Designing a nanobody against PTS glucose transporter subunit IIA

The target is PTS glucose transporter subunit IIA from Criibacterium bergeronii.

Target sequence: MLFDFLKKSNKISVNSPVSGTVKNLSAVKDEAFSKGLLGNGLAVIPSSGEIYCPVDGTLVSVFSTGHAFGIRQENGVELILHIGVDTVRLKGKGFNSKVKQDQSVKKGDLLTICDFQLIRDSGYETDVILVVSNCSEDKMNFLVSENDKVDKTTDILEISE

Starting nanobody, numbered sequentially along the chain: QVQLQESGGGLVQAGGSLRLSCAASGSLDSFSSMGWYRQAPGKQRELVAAIRGYGRTIYANSVKGRFTISRDNAANTVYLQMNSLKPEDTAVYYCNVIEYNAEEGIANYWGQGTQVTVSS

Modelled complex:
């Protein structure tokens, strides 16, 4: 049916990358994220260390320190997943990456395991930040609000084509 | 490292126009954002406009409808067309690049600034 064909092309569902509590992007203590200079999105204050892939796609960037990932979907939408604030300075301490550059990934795949207690004890914010880098905000529909509890199966965002 | 070279500042009467440009050395990745900040005497540096790699333009409310940001990716150059200038626009304007680097995370680069002076 033509109507069903059109429905298939309209939306991309994004899951939470981590169990935790939703935080507005504007409250992140990093101006590049909080002012939307890297895209629109949200953060999650993590309650556990397992970080999961929020969408199907390809890992176009896997940072050698394990704190950040670039994910491209087949339709060209790109996401940045960034774990903590300034955590590149840990030089991989606290991160146990399970994936590599150019790897195909599916929603729910484990990307990295983080020692958030070590990260906090080292003086860094633990916000798990997820932004869509190449999509206008009028195509983004947030399905959660600040302070909502989420996990890897929770839809947090829809992206319209 | 990314080096930034601003040009196009100067003195202009109120109601006039200026076009700022900023050329970036090196290559920028798809997550980069190019833009302009300004700082007036006694005030904090504030975002004026930014243009994200594949996405949206961002403007301060005080410049919407008067300023237009654009980007030439082949030349790694960002432009700020400044129309209907007001004395309140007087500031040093700084080019800014924010990029996402696989080895360094967020990298934040600044130009040396170019003076814009709008006389009444």
């Amino acid at each position: 049916m033509l109507f069903d064909f059109l429905k298939k092309s309209n939306k991309i569902s994004v899951n939470s990358p981590v169990s935790g509590t939703v935080k507005n992007l504007s409250a992140v203590k990093d101006e590049a994220f909080s002012k939307g200079l890297l895209g629109n999105g949200l953060a999650v204050i993590p309650s556990s260390g397992e970080i999961y892939c929020p969408v199907d796609g390809t890992l176009v960037s896997v940072f050698s320190t394990g704190h950040a990932f670039g994910i491209r979907q087949e339709n060209g939408v790109e996401l940045i997943l960034h774990i903590g604030v300034d955590t590149v300075r840990l030089k991989g301490k606290g991160f146990n990456s399970k994936v590599k550059q150019d790897q195909s990934v599916k929603k729910g795949d484990l990307l990295t395991i983080c020692d958030f207690q070590l990260i906090r004890d080292s003086g860094y914010e633990t916000d798990v930040i997820l932004v869509v880098s190449n999509c206008s905000e009028d195509k983004m529909n947030f399905l959660v609000s600040e302070n909502d509890k989420v996990d890897k199966t929770t839809d947090i965002l829809e992206i319209s084509e | 490292q990314v080096q930034l070279q601003e040009s196009g500042g100067g003195l202009v009467q109120a109601g006039g126009s200026l076009r700022l440009s900023c050329a970036a050395s090196g290559s920028l990745d798809s997550f980069s954002s190019m833009g302009w900040y300004r700082q007036a005497p006694g005030k904090q540096r504030e975002l004026v406009a930014a243009i994200r790699g594949y996405g949206r333009t961002i403007y301060a409310n005080s410049v919407k409808g008067r300023f237009t940001i654009s980007r030439d990716n082949a030349a790694n150059t960002v432009y700020l067309q400044m129309n209907s200038l007001k004395p309140e626009d007087t500031a040093v304007y700084y080019c800014n690049v924010i990029e996402y680097n696989a080895e360094e995370g967020i990298a934040n680069y600044w130009g040396q600034g170019t003076q814009v002076t709008v006389s009444s």

Every effect described here is computed from a predicted structure, so neither structures nor outcomes are measured.

Is R52→I/G55→N, in the binder's CDR2, tolerated without loss of predicted affinity?

Result: No, much of it is lost. Binder R52 rests against target L37 and G55 has no lasting contact, whereas the variant cannot be placed reliably on the target. Losing either the long arginine or the flexible glycine could be responsible. The starting design remains the reference, the best design so far.

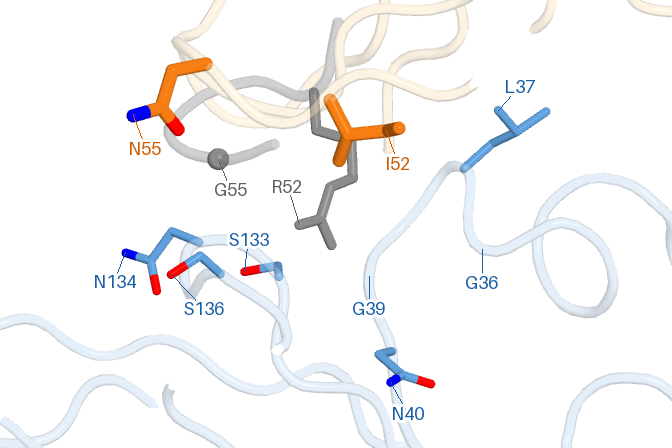
R52→I/G55→N near target G36, L37 and S133, with old side chains gray, new ones orange and target residues blue. These views use one predicted model apiece and draw its polar contacts as dashes; the text goes by what most predictions agree on, which may be fewer bonds.

How does R52→D/E103→Y look for binding?

Result: Unremarkable, with predicted binding about unchanged. Binder D52 leaves target L37 and grazes S133, while Y103 only brushes target V88. Binder R56 trades its salt bridge with target E137 for hydrogen bonds to the backbone of G36 and L37, which may compensate for the missing arginine. The reference stays.

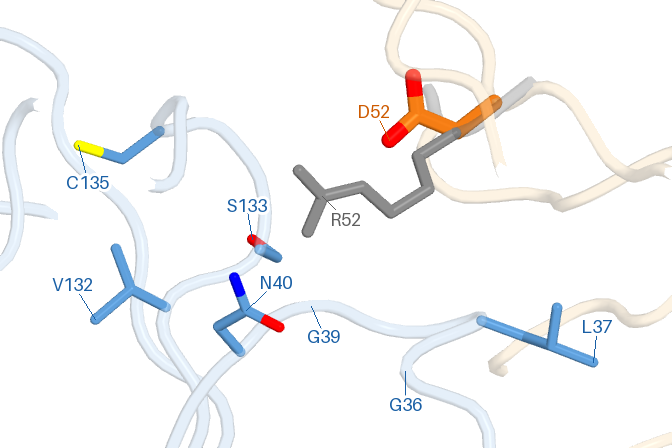
R52→D beside target G36, L37 and S133.

How does the S33→W/Y54→S variant stack up against the reference on binding?

Result: Far behind it in the prediction. Binder S33 touches target L37 and hydrogen-bonds to its backbone, while Y54 lies against target N134. The variant has no dependable placement. Tryptophan may crowd the serine's site, but the loss of the tyrosine ring could also matter.

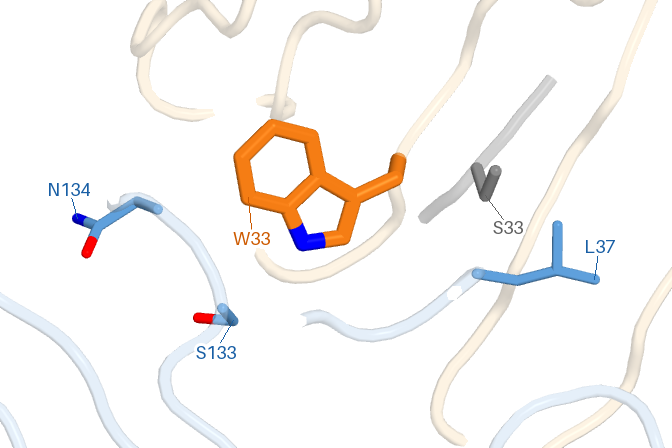
S33→W with target L37, S133 and N134.

Can the binder take S33→I/Y100→W/A102→Y/E104→Y without losing predicted affinity?

Result: No, it falls sharply. In the reference, binder Y100 nestles among target L38, F63, A68, I80 and H82, while A102 and E104 only skim the target. Four larger side chains together may be more than the interface can hold, though no trustworthy complex emerges to show it.

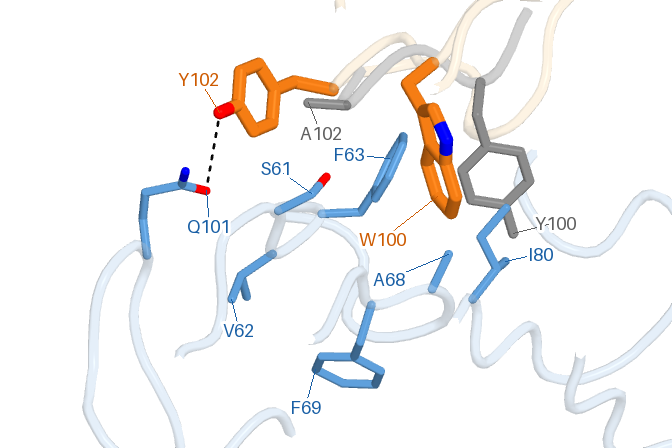
Y100→W/A102→Y near target S61, F63, A68 and I80.

What is the outlook for binding with S33→E/I98→V/A102→I/I106→L?

Result: Poor; modelled binding deteriorates greatly. Binder I98 and I106 normally cover a hydrophobic patch formed by target A32, F33, L37 and L38. The variant's position is uncertain, so any cause is an inference: the new shapes may fit badly, or binder E33 may put an unwelcome charge beside target L37.

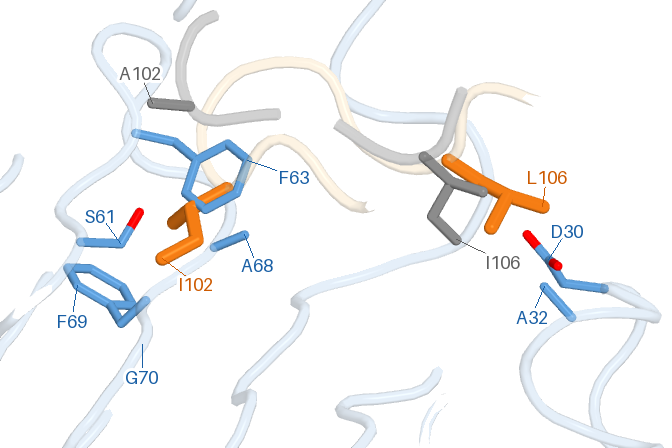
I106→L/A102→I, laid onto the reference pose, near target D30, A32, S61 and F63.

Where does S33→R/A50→N/Y100→W/G105→L stand against the reference on binding?

Result: It is predicted to be far behind, with no convincing bound arrangement. Binder S33 and A50 are small residues next to target L37, and G105 just reaches target F63. Enlarging them may obstruct a close approach, although this step isolates no single substitution.

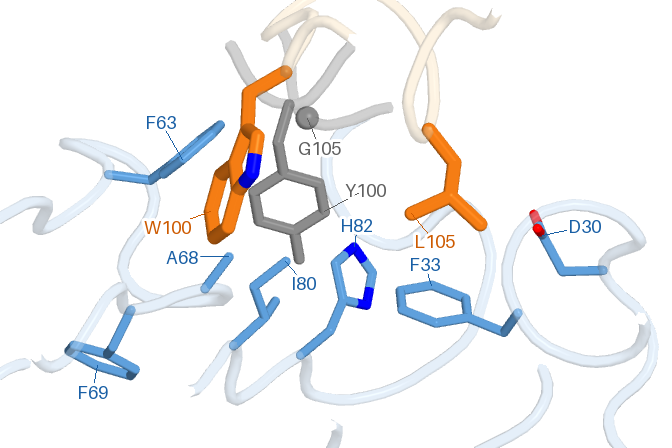
Y100→W/G105→L among target F33, F63, I80 and H82.

Is Y100→W/A102→T/G105→E/N108→H tolerated without loss of affinity?

Result: Yes, and predicted affinity even improves. Binder W100 keeps the tyrosine's contacts with target F63, A68, I80 and H82, leaves L38, and adds a hydrogen bond to S61, against which binder T102 also settles. Where glycine offered no side chain, E105 lies against target F63 and V88 and hydrogen-bonds to H67 and H82. Binder H108 makes no persistent contact.

A broad ring suits a hydrophobic surface, and a carboxylate can accept hydrogen bonds from histidines, so both plausibly contribute. All four substitutions enter the reference.

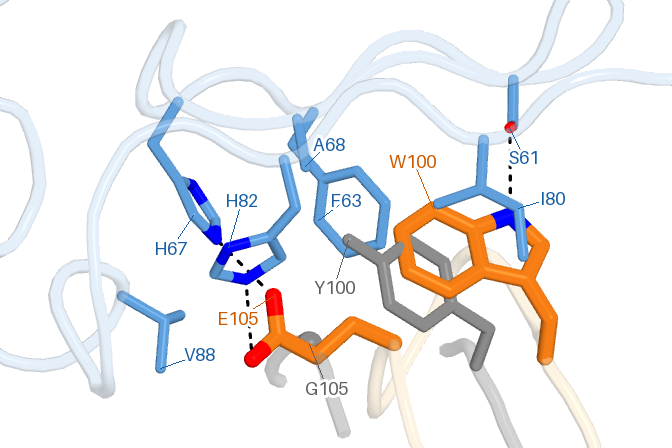
Y100→W/G105→E with target S61, F63, H67, H82 and V88.

How does I98→V/E104→G look for binding?

Result: Promising, as computed binding improves. Binder E104 had no stable partner, but the backbone of G104 hydrogen-bonds to target H67, perhaps because glycine lets the loop turn closer. The shorter V98 touches target L37 and L38 more lightly than isoleucine did. Binder W100 gains target F69 but loses H82, and now leans on S61 without a hydrogen bond. Both substitutions are carried forward.

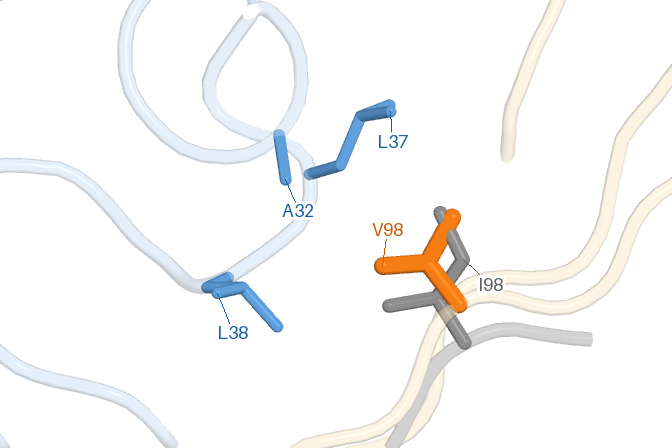
I98→V beside target A32, L37 and L38.

How does S30→N/S32→R/R56→V compare with the reference on binding?

Result: It comes out ahead in the prediction. Binder S32 had no regular contact, whereas the long R32 reaches target L38. N30 stays clear of the target, as the serine did. Binder V56 gives up the salt bridge to target E137 and only skims C135 and S136, suggesting that this bridge is dispensable. Binder R52 shifts a hydrogen bond from the backbone of target L37 to that of G36, and binder L47 meets L37. This variant becomes the reference.

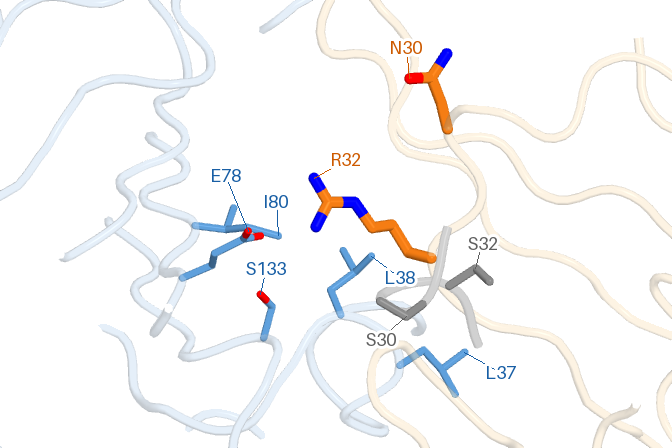
S32→R/S30→N near target L37, L38 and E78.

Does predicted affinity survive S33→R/R52→K/V56→M/I106→F?

Result: No, the loss is large, and the variant cannot be positioned with any certainty. In the reference, binder R52 hydrogen-bonds to the backbone of target G36 and S133, and I106 fits against target F33 and L38. Lysine may bridge less well, and the extra bulk at binder positions 33 and 106 may not fit.

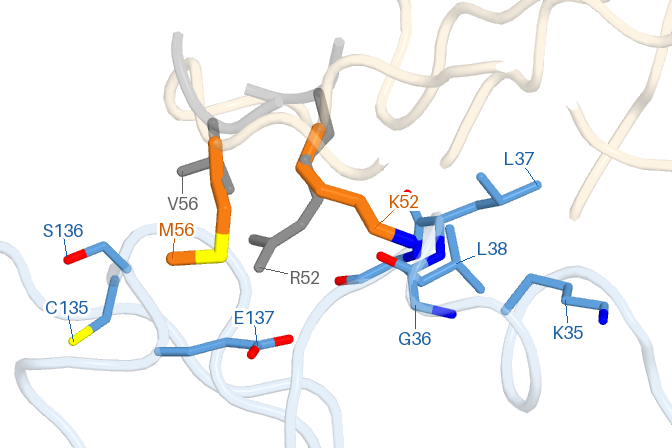
R52→K/V56→M, overlaid on the reference pose, near target G36, L37, C135 and S136.

What are the binding prospects for Y54→F/E99→Q/E105→A?

Result: Poor; predicted binding weakens. The contacts explain little: binder F54 still meets target N134, A105 still meets target V88, and position 99 remains out of contact. Binder V98 does lose target L37. Removing the carboxylate near the target's histidines may cost something, although E105 no longer shows its earlier hydrogen bonds in this reference.

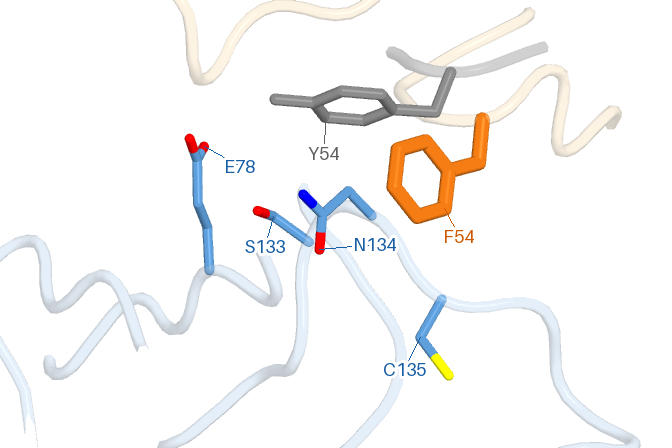
Y54→F beside target S133, N134 and C135.

How does the S33→R/E103→D variant stack up against the reference?

Result: Far behind it on predicted binding. Binder D103 stays at the fringe, like the glutamate, and R33 still touches target L37. However, binder R32 leaves target L38 for a salt bridge with E78, and V98 loses target L37. The larger residue at 33 probably disturbs its neighbours, which fits the earlier steps that replace this serine.

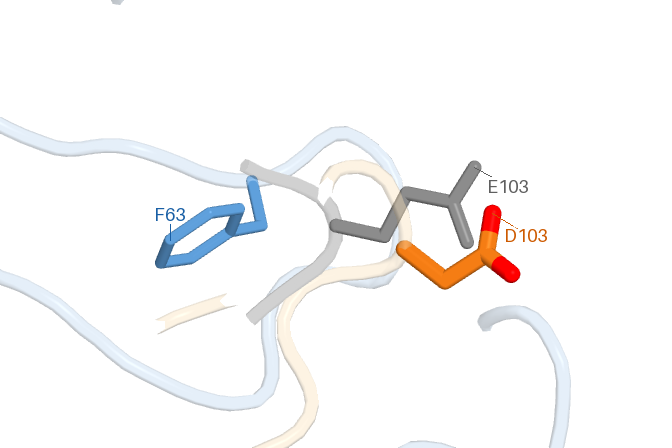
E103→D with target F63.

Is R52→K/V98→Y/H108→G accommodated with affinity intact?

Result: No, expected affinity drops steeply. Binder K52 keeps the hydrogen bond to target G36 but lacks arginine's bond to S133 and its contacts with L37 and G39. A single amine may be unable to span what the broad guanidinium group does. Binder Y98 adds contact with target A32, while G108 loses histidine's faint touch on target A32 and L37; either could share the blame.

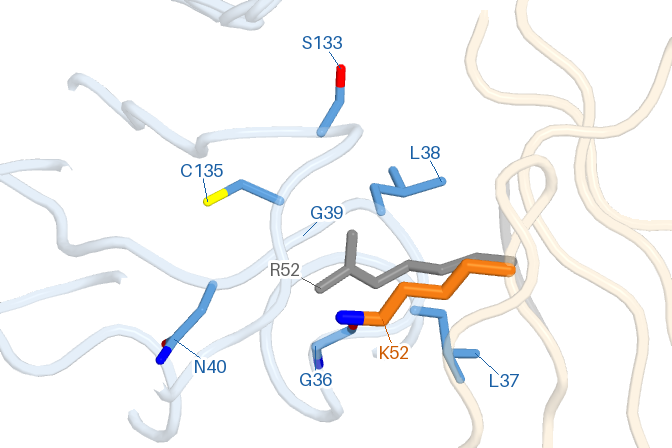
R52→K among target G36, L37, G39 and S133.

How does W100→Y/E105→S look for binding?

Result: Unfavorable; modelled binding declines. Binder Y100 holds target F63 and I80 and even hydrogen-bonds to H82, but lacks tryptophan's contacts with S61 and G70. The short S105 scarcely reaches target V88. The new hydrogen bond apparently does not make up for the smaller side chains.

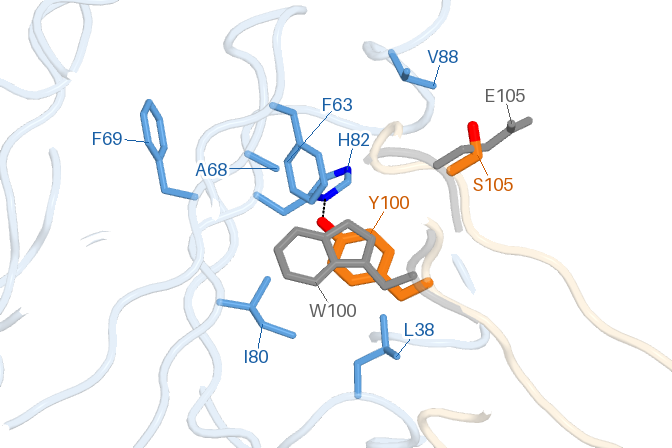
W100→Y/E105→S with target F63, I80, H82 and V88.

Where does R52→V/N96→Y/I106→V place relative to the reference?

Result: Behind it on computed binding. Binder Y96 sits more fully against target L37 than asparagine did, and V106 retains target F33 and L38. V52 still touches target L37, but its hydrocarbon side chain cannot hydrogen-bond to G36 or S133, a likely source of the decline.

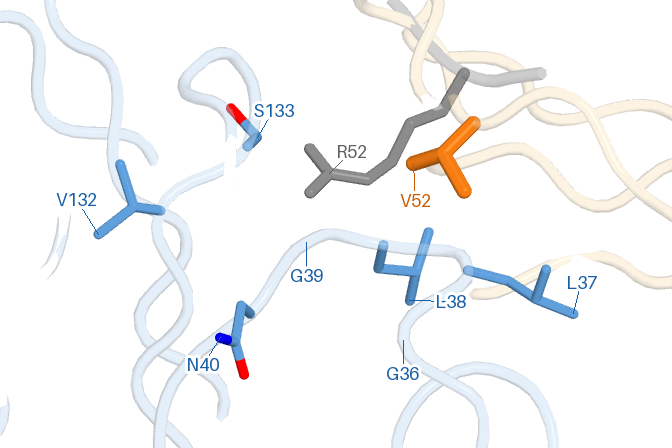
R52→V near target G36, L37, G39 and S133.

Is Y54→G/G104→S/I106→R tolerated without loss of affinity?

Result: No, predicted affinity is reduced. Binder R106 forms salt bridges with target D30 and D86 but leaves F33. G54 has no ring to lay against target N134, and S104 loses the backbone hydrogen bond to target H67. Binder R52 also loses its bond to target S133. The new charge pairs seem insufficient to offset these losses.

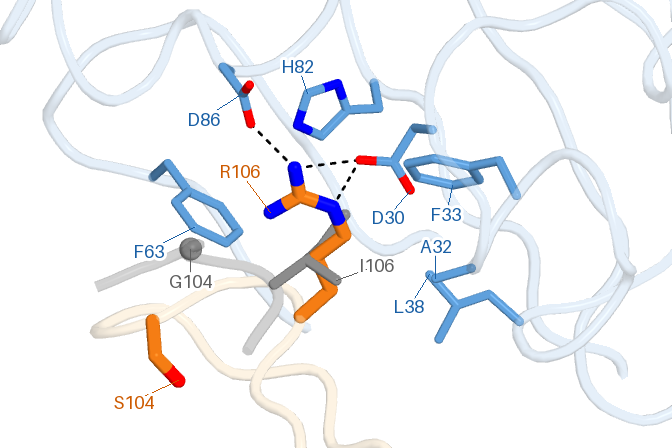
I106→R/G104→S near target D30, F33, L38 and D86.

The best design overall is the reference established by S30→N/S32→R/R56→V, which also carries Y100→W/A102→T/G105→E/N108→H and I98→V/E104→G. It is predicted to bind far better than the starting nanobody, and its interface is modelled with confidence.

Final sequence: QVQLQESGGGLVQAGGSLRLSCAASGSLDNFRSMGWYRQAPGKQRELVAAIRGYGVTIYANSVKGRFTISRDNAANTVYLQMNSLKPEDTAVYYCNVVEWNTEGEIAHYWGQGTQVTVSS

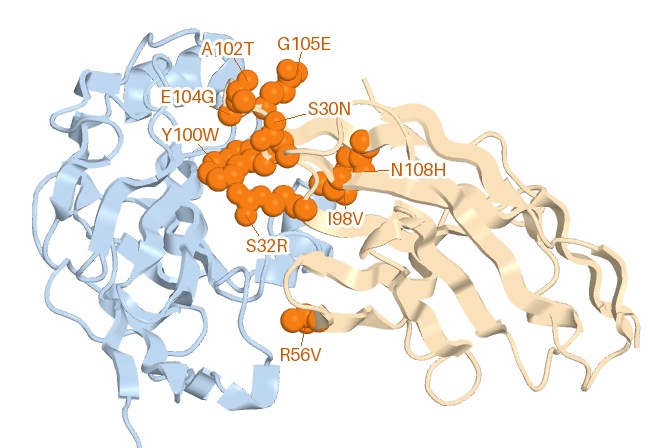
The whole final complex, with the target pale blue, the binder pale orange and side chains that differ from the start as orange spheres.

The predictions favor a binder that covers two hydrophobic areas of this target. Around target F33, L37 and L38, that means aliphatic side chains at binder L47, I58, V98 and I106, the long arm of R32, and a small serine at 33. Around target F63 and I80, it means a broad aromatic ring at binder position 100, supported by a glycine at 104 whose backbone reaches target H67 and a glutamate at 105 against target V88. In CDR2, they favor an arginine at 52 linking the backbone of target G36 and S133, and a tyrosine at 54 against target N134. The binder's framework adds Y37 against target E31.

The predictions argue most consistently against enlarging binder S33, since every variant that does so fares far worse. They also discourage shortening E105, replacing R52 (tolerated only in a variant where R56 bonds to the target backbone), and trading hydrophobic contact for salt bridges. Because every step combines substitutions, these preferences are inferences that depend on context: Y100→W and I98→V each appear both in variants with large predicted losses and in the best design.